Side-chain replacements in a minibinder against a SnoaL-like protein

Our target is a SnoaL-like domain-containing protein from Bacteroidota, possibly just one domain of it: MDHQKFAQTWVNVWNSHHLEDILSHYADDIEIITPMIAMATGGRESSLKGKEAVREYWRKALDKFPDLHFDLIHSTAGVDSIALFYKSIMDKHAVEVMFFNEDGKISRMYAHYD

Its site combines helices, strands and loops, with methionines and aromatic rings alongside lysines and aspartates. We compare a ranked series of variants, beginning with this 63-residue minibinder: LFGRNKISPEEKERLIKLVSKFTGKSEEEIREYIKESLKELRAKGGFTDSQIVFFALFQIIMN

The predicted pose of the binder on its target:
């Protein structure tokens, strides 16, 4: 997999705000691990699992951030995985570490913020 | 630029005003949520004040 091409595709699809296009890169059993979920649940959970739960969460995020625009800074490859470094919302820098299943879909994704 | 436990008062106030304008929530309500978030998450450890303020503001926008 060309990790630089995938990283740019991922950022472009988020910048399109087309939710189903975003979701098309993810597995049905996707788990996203993020401090945002930990904050929302008082630390009881740190992840959101399943494409339907993730669809609803991201639909709300896109509605709440109509000017959302990510800027790709760098990407690196790992074992069945990539790490993207990008400028996220509210001028924060973020890293997403993404793991791919046998179908080339993201099945686990870890979000990190400065 | 690097991981500090504090956020400048000026930056915190700028973000509070921005989120208030964006959400329609009062600045006082936003400050109270940030204050409670800092209290709770400082006790657990693992995050800087700057990170906690960001997470709190994100949560305010999402709700």
């Amino acid at each position: 997999m060309d990790h630089q091409k995938f990283a740019q595709t991922w950022v472009n699809v988020w910048n399109s705000h087309h939710l189903e296009d975003i979701l098309s890169h993810y597995a049905d059993d996707i788990e996203i691990i993020t401090p945002m979920i930990a904050m929302a649940t008082g630390g009881r959970e740190s992840s959101l699992k399943g494409k339907e739960a993730v669809r609803e969460y991201w639909r709300k995020a896109l509605d709440k951030f109509p000017d959302l625009h990510f800027d790709l800074i760098h990407s690196t490859a790992g074992v069945d995985s990539i790490a993207l470094f990008y400028k996220s919302i509210m001028d924060k820098h973020a890293v997403e570490v993404m793991f791919f299943n046998e179908d080339g879909k993201i099945s686990r994704m870890y979000a990190h913020y400065d | 630029l690097f991981g500090r436990n504090k956020i400048s008062p000026e930056e915190k106030e700028r973000l509070i005003k921005l989120v208030s304008k964006f959400t329609g929530k009062s600045e006082e309500e936003i400050r109270e949520y940030i204050k409670e978030s800092l209290k709770e998450l400082r006790a657990k450890g693992g995050f800087t004040d700057s990170q906690i303020v960001f997470f709190a503001l994100f949560q305010i926008i999402m709700n």

Nothing here rests on measurement; structures and outcomes alike are computed. At the start, the binder's third helix makes most of the contacts, joined by its second helix and the intervening loop. Each candidate is made from, and compared with, the best design so far, which we call the incumbent. Replacements are always in the binder.

Candidate 1. F54Q/F55I replaces two third-helix rings: F54 touches target M36, I89, M90, K92 and Y113, while F55 touches target P35, M36, M39 and Y113. The predicted effect is strongly unfavorable for binding. No reliable pose emerges. Lost nonpolar packing is a plausible cause, but we cannot separate the two replacements.

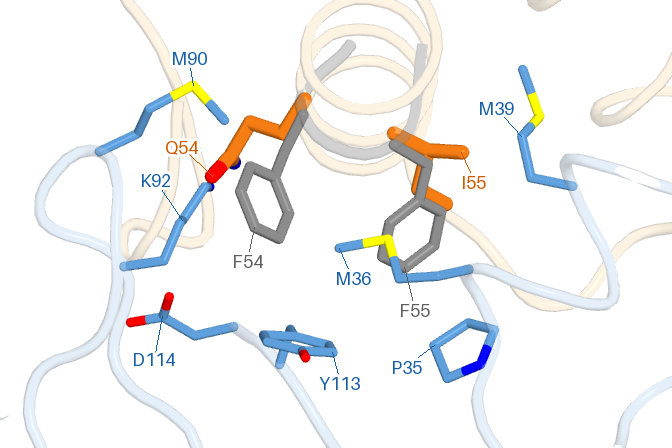
F54Q/F55I is overlaid on the incumbent's pose near target M36, M39 and Y113, with old side chains gray, new ones orange and target residues blue. Each close-up shows one of several predicted models, with close polar atoms joined by dashes; only those that persist from model to model count as bonds in the text.

Candidate 2. F54L changes only the ring lying between target M36 and the strand residues I89, K92 and Y113. It appears highly detrimental to predicted binding. The binder cannot be placed with confidence. Leucine is nonpolar too, so the ring's size or flat shape probably matters.

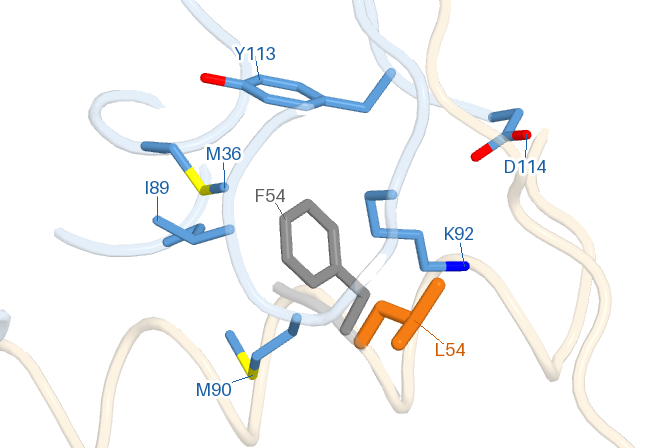
F54L is overlaid on the incumbent's pose near target M36, I89 and Y113.

Candidate 3. F54L/F55I puts aliphatic side chains in place of both rings, which share target M36 and Y113. The variant behaves in the model as a severely compromised binder. Its pose is again uncertain. F54L alone already costs a great deal, so we learn little about F55I.

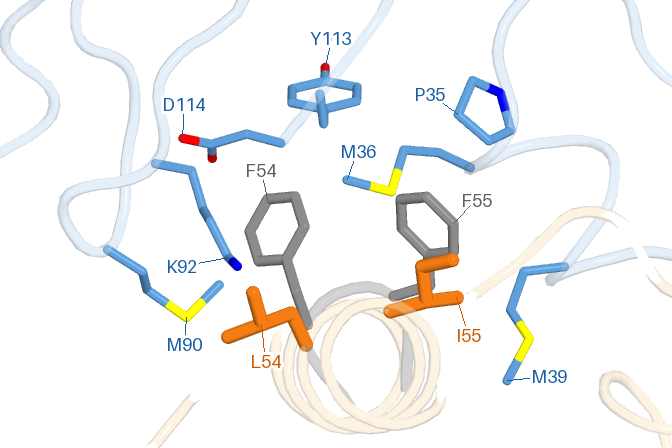
F54L/F55I is overlaid on the incumbent's pose near target M36, M39 and Y113.

Candidate 4. L18Y takes us to the first helix, where the leucine has no lasting contact with the target. If it goes ahead, we expect the incumbent to be outperformed as a binder. The tyrosine hydrogen-bonds to target D67 and rests against target M90, and binder F22 and L57 gain contacts with those residues, respectively. A longer side chain with a polar tip seems to suit this mixed surface. We carry L18Y forward.

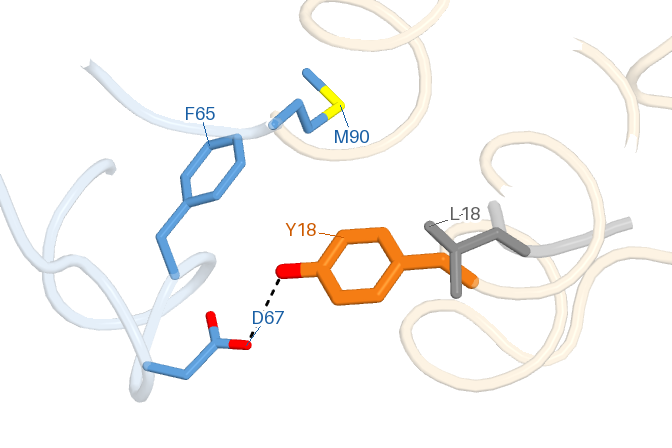
L18Y is shown with target F65, D67 and M90.

Candidate 5. S50T adds a methyl group to a third-helix serine that hydrogen-bonds to target K92. The computed effect on binding is unfavorable. Threonine only grazes that lysine, and binder Y18 loses its bond to target D67. The branch may keep the hydroxyl from pointing toward its partner.

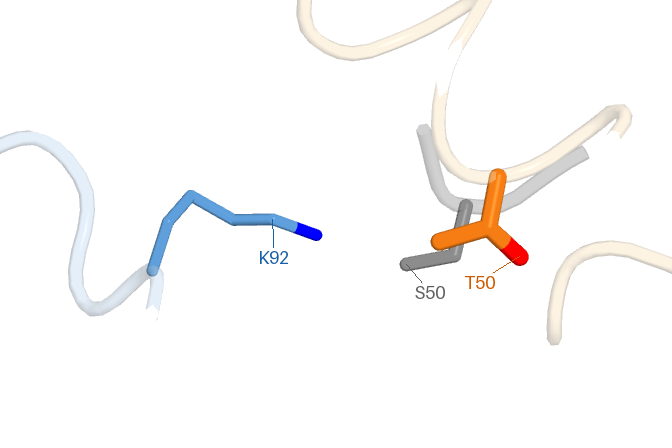
S50T is shown with target K92.

Candidate 6. Y18I exchanges the tyrosine that reaches target D67 and M90. It appears detrimental to modelled binding. Isoleucine makes no persistent contact, and packing by binder L15, F22 and L57 is lost too. Like the original leucine, it probably lacks both the reach and the hydroxyl to engage this patch.

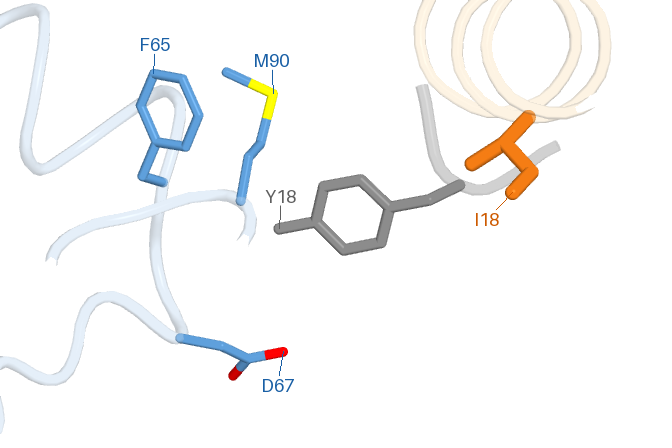
Y18I is shown with target F65, D67 and M90.

Candidate 7. Q59L alters a third-helix glutamine that hydrogen-bonds to the backbone of target M36 and lies against target M39 and A40. The variant is predicted to behave as a compromised binder. Leucine keeps the packing but cannot make the bond, which suggests that the amide is useful here even among nonpolar neighbors.

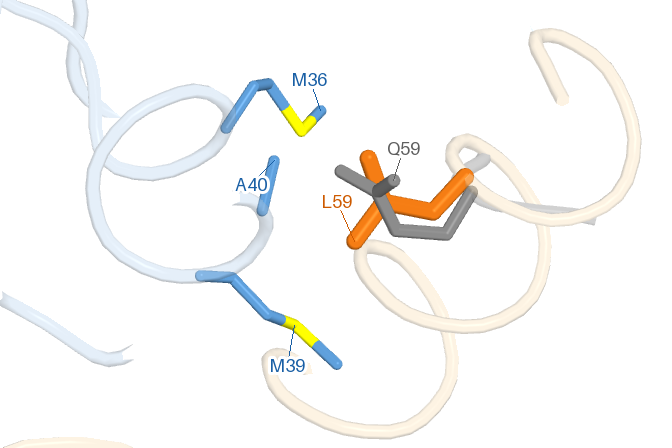
Q59L is shown with target M36, M39 and A40.

Candidate 8. F22K/K44F changes first-helix F22, which leans on target P66 and D67, and second-helix K44, which just brushes target G42. With this pair, the incumbent is predicted to be outperformed by a wide margin. K22 forms a salt bridge with target D67, hydrogen-bonds to the backbone of target K64 and lies along target F65. F44 settles against target G42. Elsewhere, binder S50 gains a bond to the backbone of target D114, while binder F55 leaves target P35 and Y113. Charge pairing and new packing may both contribute. We carry both replacements forward.

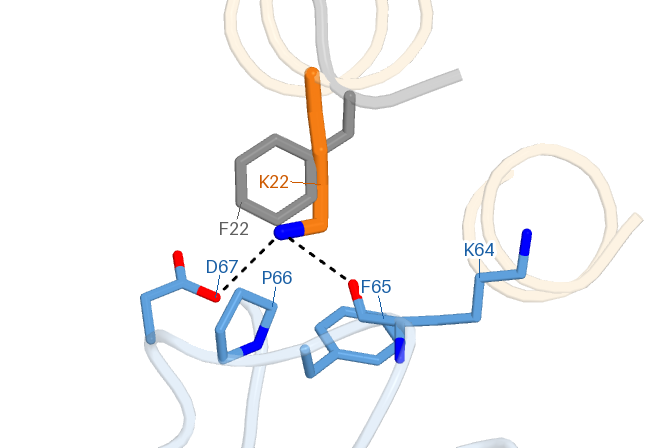
F22K is shown with target K64, F65, P66 and D67.

Candidate 9. L15H replaces a first-helix leucine resting on target M90. The predicted effect is very unfavorable for binding. Histidine keeps that contact and hydrogen-bonds to target D91, but binder F44, F47 and S50 lose contacts. Perhaps the new bond shifts the binder, though the contacts do not readily explain so large a drop.

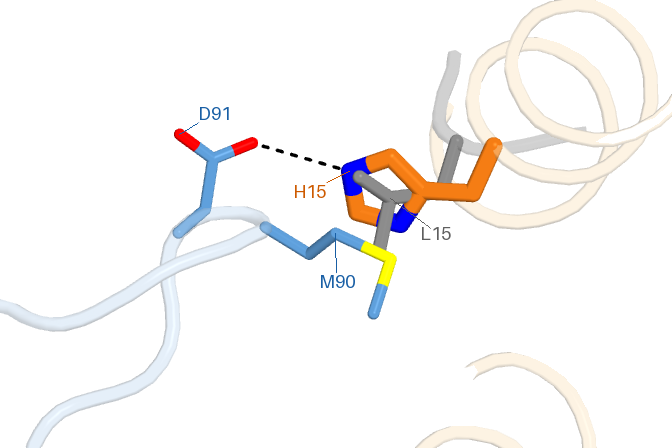
L15H is shown with target M90 and D91.

Candidate 10. F55D/M62I returns us to the third helix, where F55 covers target M36, M39 and A40, and M62 meets target K60, A61 and K64. The pair appears severely detrimental to computed binding. We get no trustworthy pose. Burying a carboxylate against methionines is probably costly, but the shorter, branched isoleucine may share the blame.

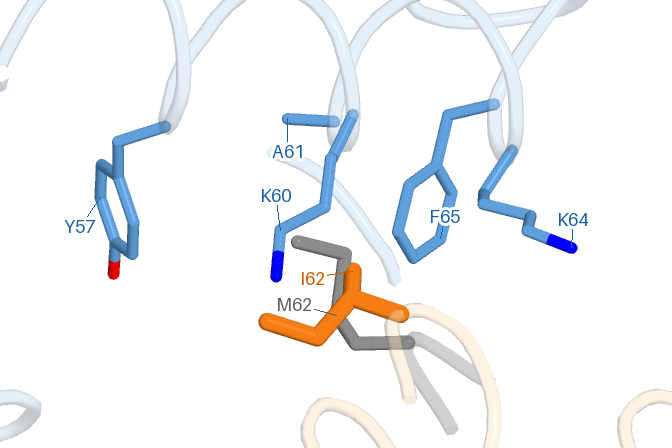
M62I is shown with target Y57, K60, A61, K64 and F65.

Candidate 11. L57Q/F58E changes third-helix L57, which touches target M90, and F58, which sits among target M36, Y57, F65 and I89. This variant behaves, by prediction, as a greatly compromised binder. Its placement is unresolved. Both new side chains would presumably have to shed water against a largely nonpolar patch, and we cannot apportion the cost.

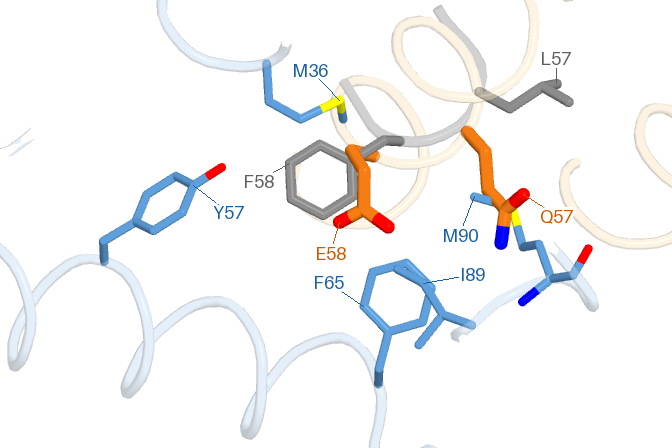
L57Q/F58E is overlaid on the incumbent's pose near target M36, Y57, F65, I89 and M90.

Candidate 12. F54V puts a small, branched side chain where the ring meets target M36, I89, M90, K92 and Y113. If it goes ahead, the incumbent is expected to remain much the better binder. Valine reaches only target K92, and binder Y18 and K22 lose their bonds to target D67. As with leucine, the space is probably underfilled.

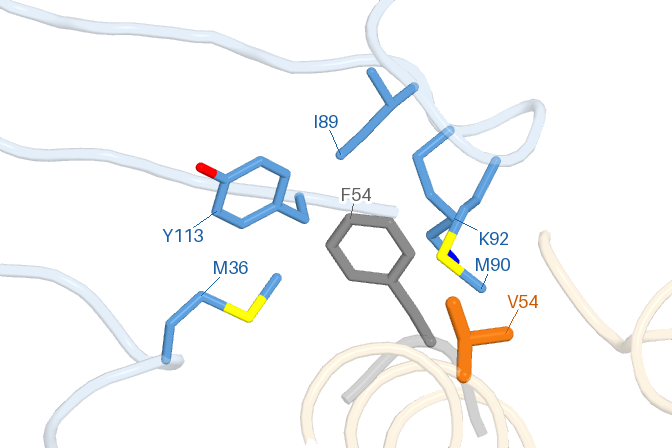
F54V is shown with target M36, I89, M90, K92 and Y113.

Candidate 13. F47W enlarges the binder loop residue lying on target A38 and M39. The modelled effect is unfavorable for binding. Tryptophan contacts target P35 instead, and binder F44 leaves target G42. Although other contacts form, the bulkier ring seems to push this edge into a poorer fit.

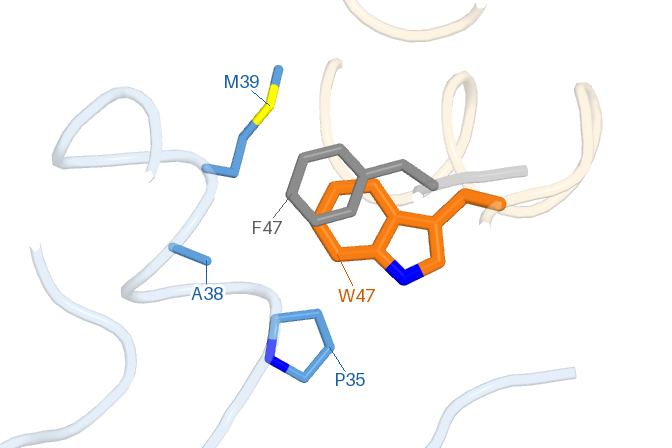
F47W is shown with target P35, A38 and M39.

Candidate 14. F54Q, now on its own, substitutes an amide for the ring between target M36 and the strands. It appears strongly detrimental to predicted binding. Glutamine retains only target K92, and binder Y18 lets go of target D67 and M90. A flexible polar chain apparently cannot stand in for a broad nonpolar face.

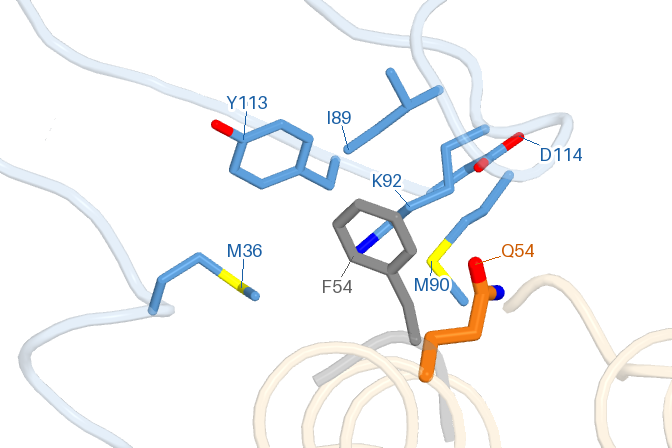
F54Q is shown with target M36, I89, M90, K92 and Y113.

Candidate 15. F54D brings a negative charge to the same position, where the ring's partners include target K92. In the model, the variant behaves as a far weaker binder. Aspartate does form a salt bridge with that lysine, but the ring's other contacts vanish, as does the bond from binder S50 to the lysine. The ion pair seems poor compensation for the lost packing.

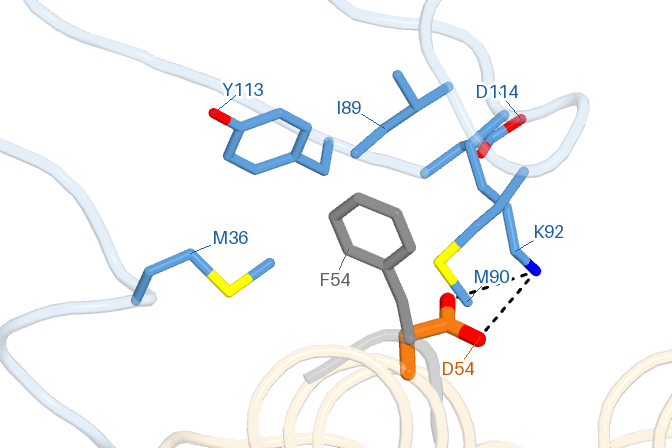
F54D is shown with target M36, I89, M90, K92 and Y113.

Candidate 16. F54N sets a short, neutral amide in place of the ring spanning target M36, M90 and Y113. Should it go ahead, we predict the incumbent will be the better binder by far. Asparagine hydrogen-bonds to the backbone of target D114 but keeps none of the packing, and binder S50 loses bonds to target K92 and D114. Missing nonpolar bulk is again the likely explanation.

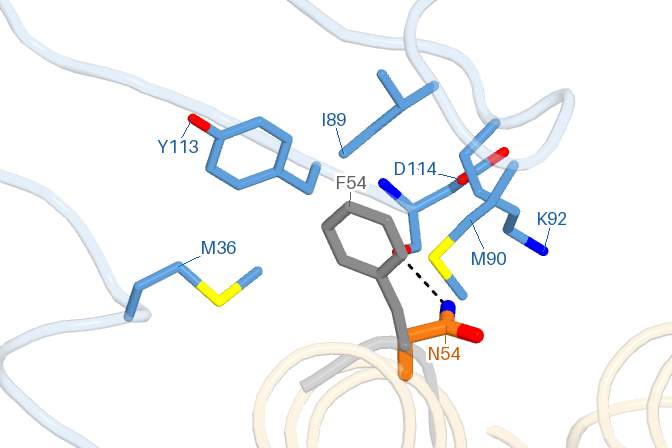
F54N is shown with target M36, K92, Y113 and D114.

Candidate 17. K22M removes the charge from the lysine that engages target K64, F65 and D67. Its predicted effect on binding is unfavorable. Methionine still lies on target F65, without the salt bridge or the backbone hydrogen bond. Since the two side chains are similar in length, we infer that the charged tip contributes, although F44's share of the earlier gain remains unknown.

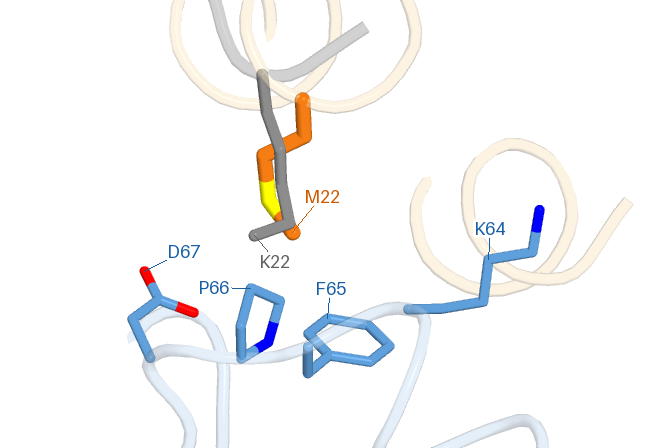
K22M is shown with target K64, F65, P66 and D67.

Candidate 18. L41F/F54V enlarges a second-helix leucine touching target M39 and shrinks the residue between target M36 and the strands. The combination appears highly detrimental to computed binding. F41 reaches target M39 and G42, but V54 again touches only target K92. F54V alone suffices for a large loss, and a ring added elsewhere does not seem to make up for it.

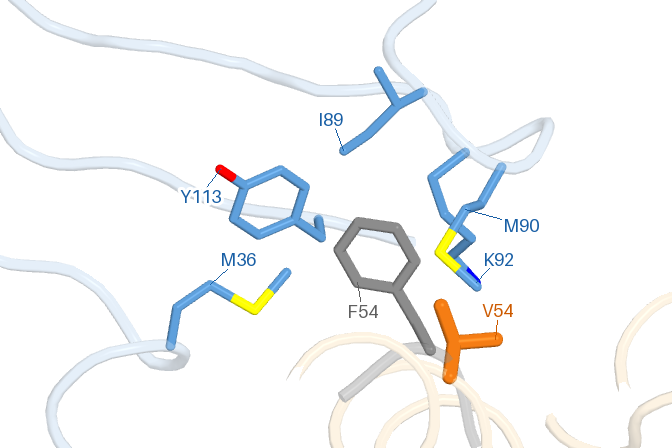
F54V is shown with target M36, I89, M90, K92 and Y113.

The best design overall is candidate 8, which carries L18Y/F22K/K44F and is predicted, with a confident pose, to bind far better than the start: LFGRNKISPEEKERLIKYVSKKTGKSEEEIREYIKESLKELRAFGGFTDSQIVFFALFQIIMN

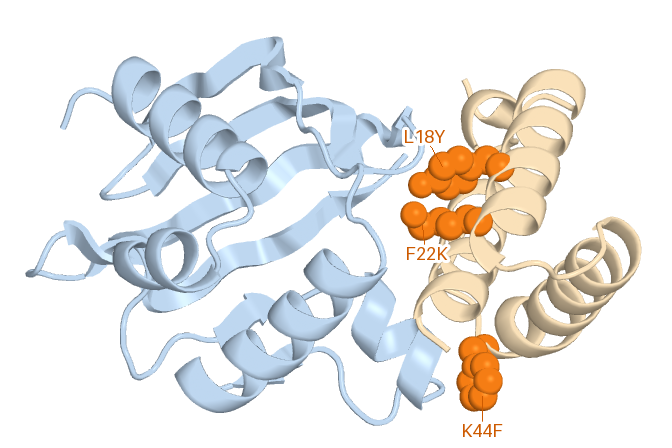
The final complex has the target in pale blue and the binder in pale orange, with the L18Y, F22K and K44F side chains as orange spheres.

So what does this target want? The predictions favor a nonpolar core on the binder's third helix, above all F54 against target M36, I89, M90, K92 and Y113. Every smaller aliphatic, polar or charged residue tried there fares much worse. They also favor keeping binder F55, L57, F58 and M62, though that evidence comes only from paired replacements.

Around the core, the predictions favor tyrosine at binder position 18 and lysine at 22, each combining nonpolar packing with a polar bond to target D67. They prefer the small hydroxyl of binder S50, the amide of Q59 (tested before the last gain), leucine at 15 and phenylalanine at 47, while F44 is supported only in company with K22. They argue against extra bulk at binder positions 47 and 50, against acidic side chains in the core, and against trading broad packing for an isolated hydrogen bond or salt bridge.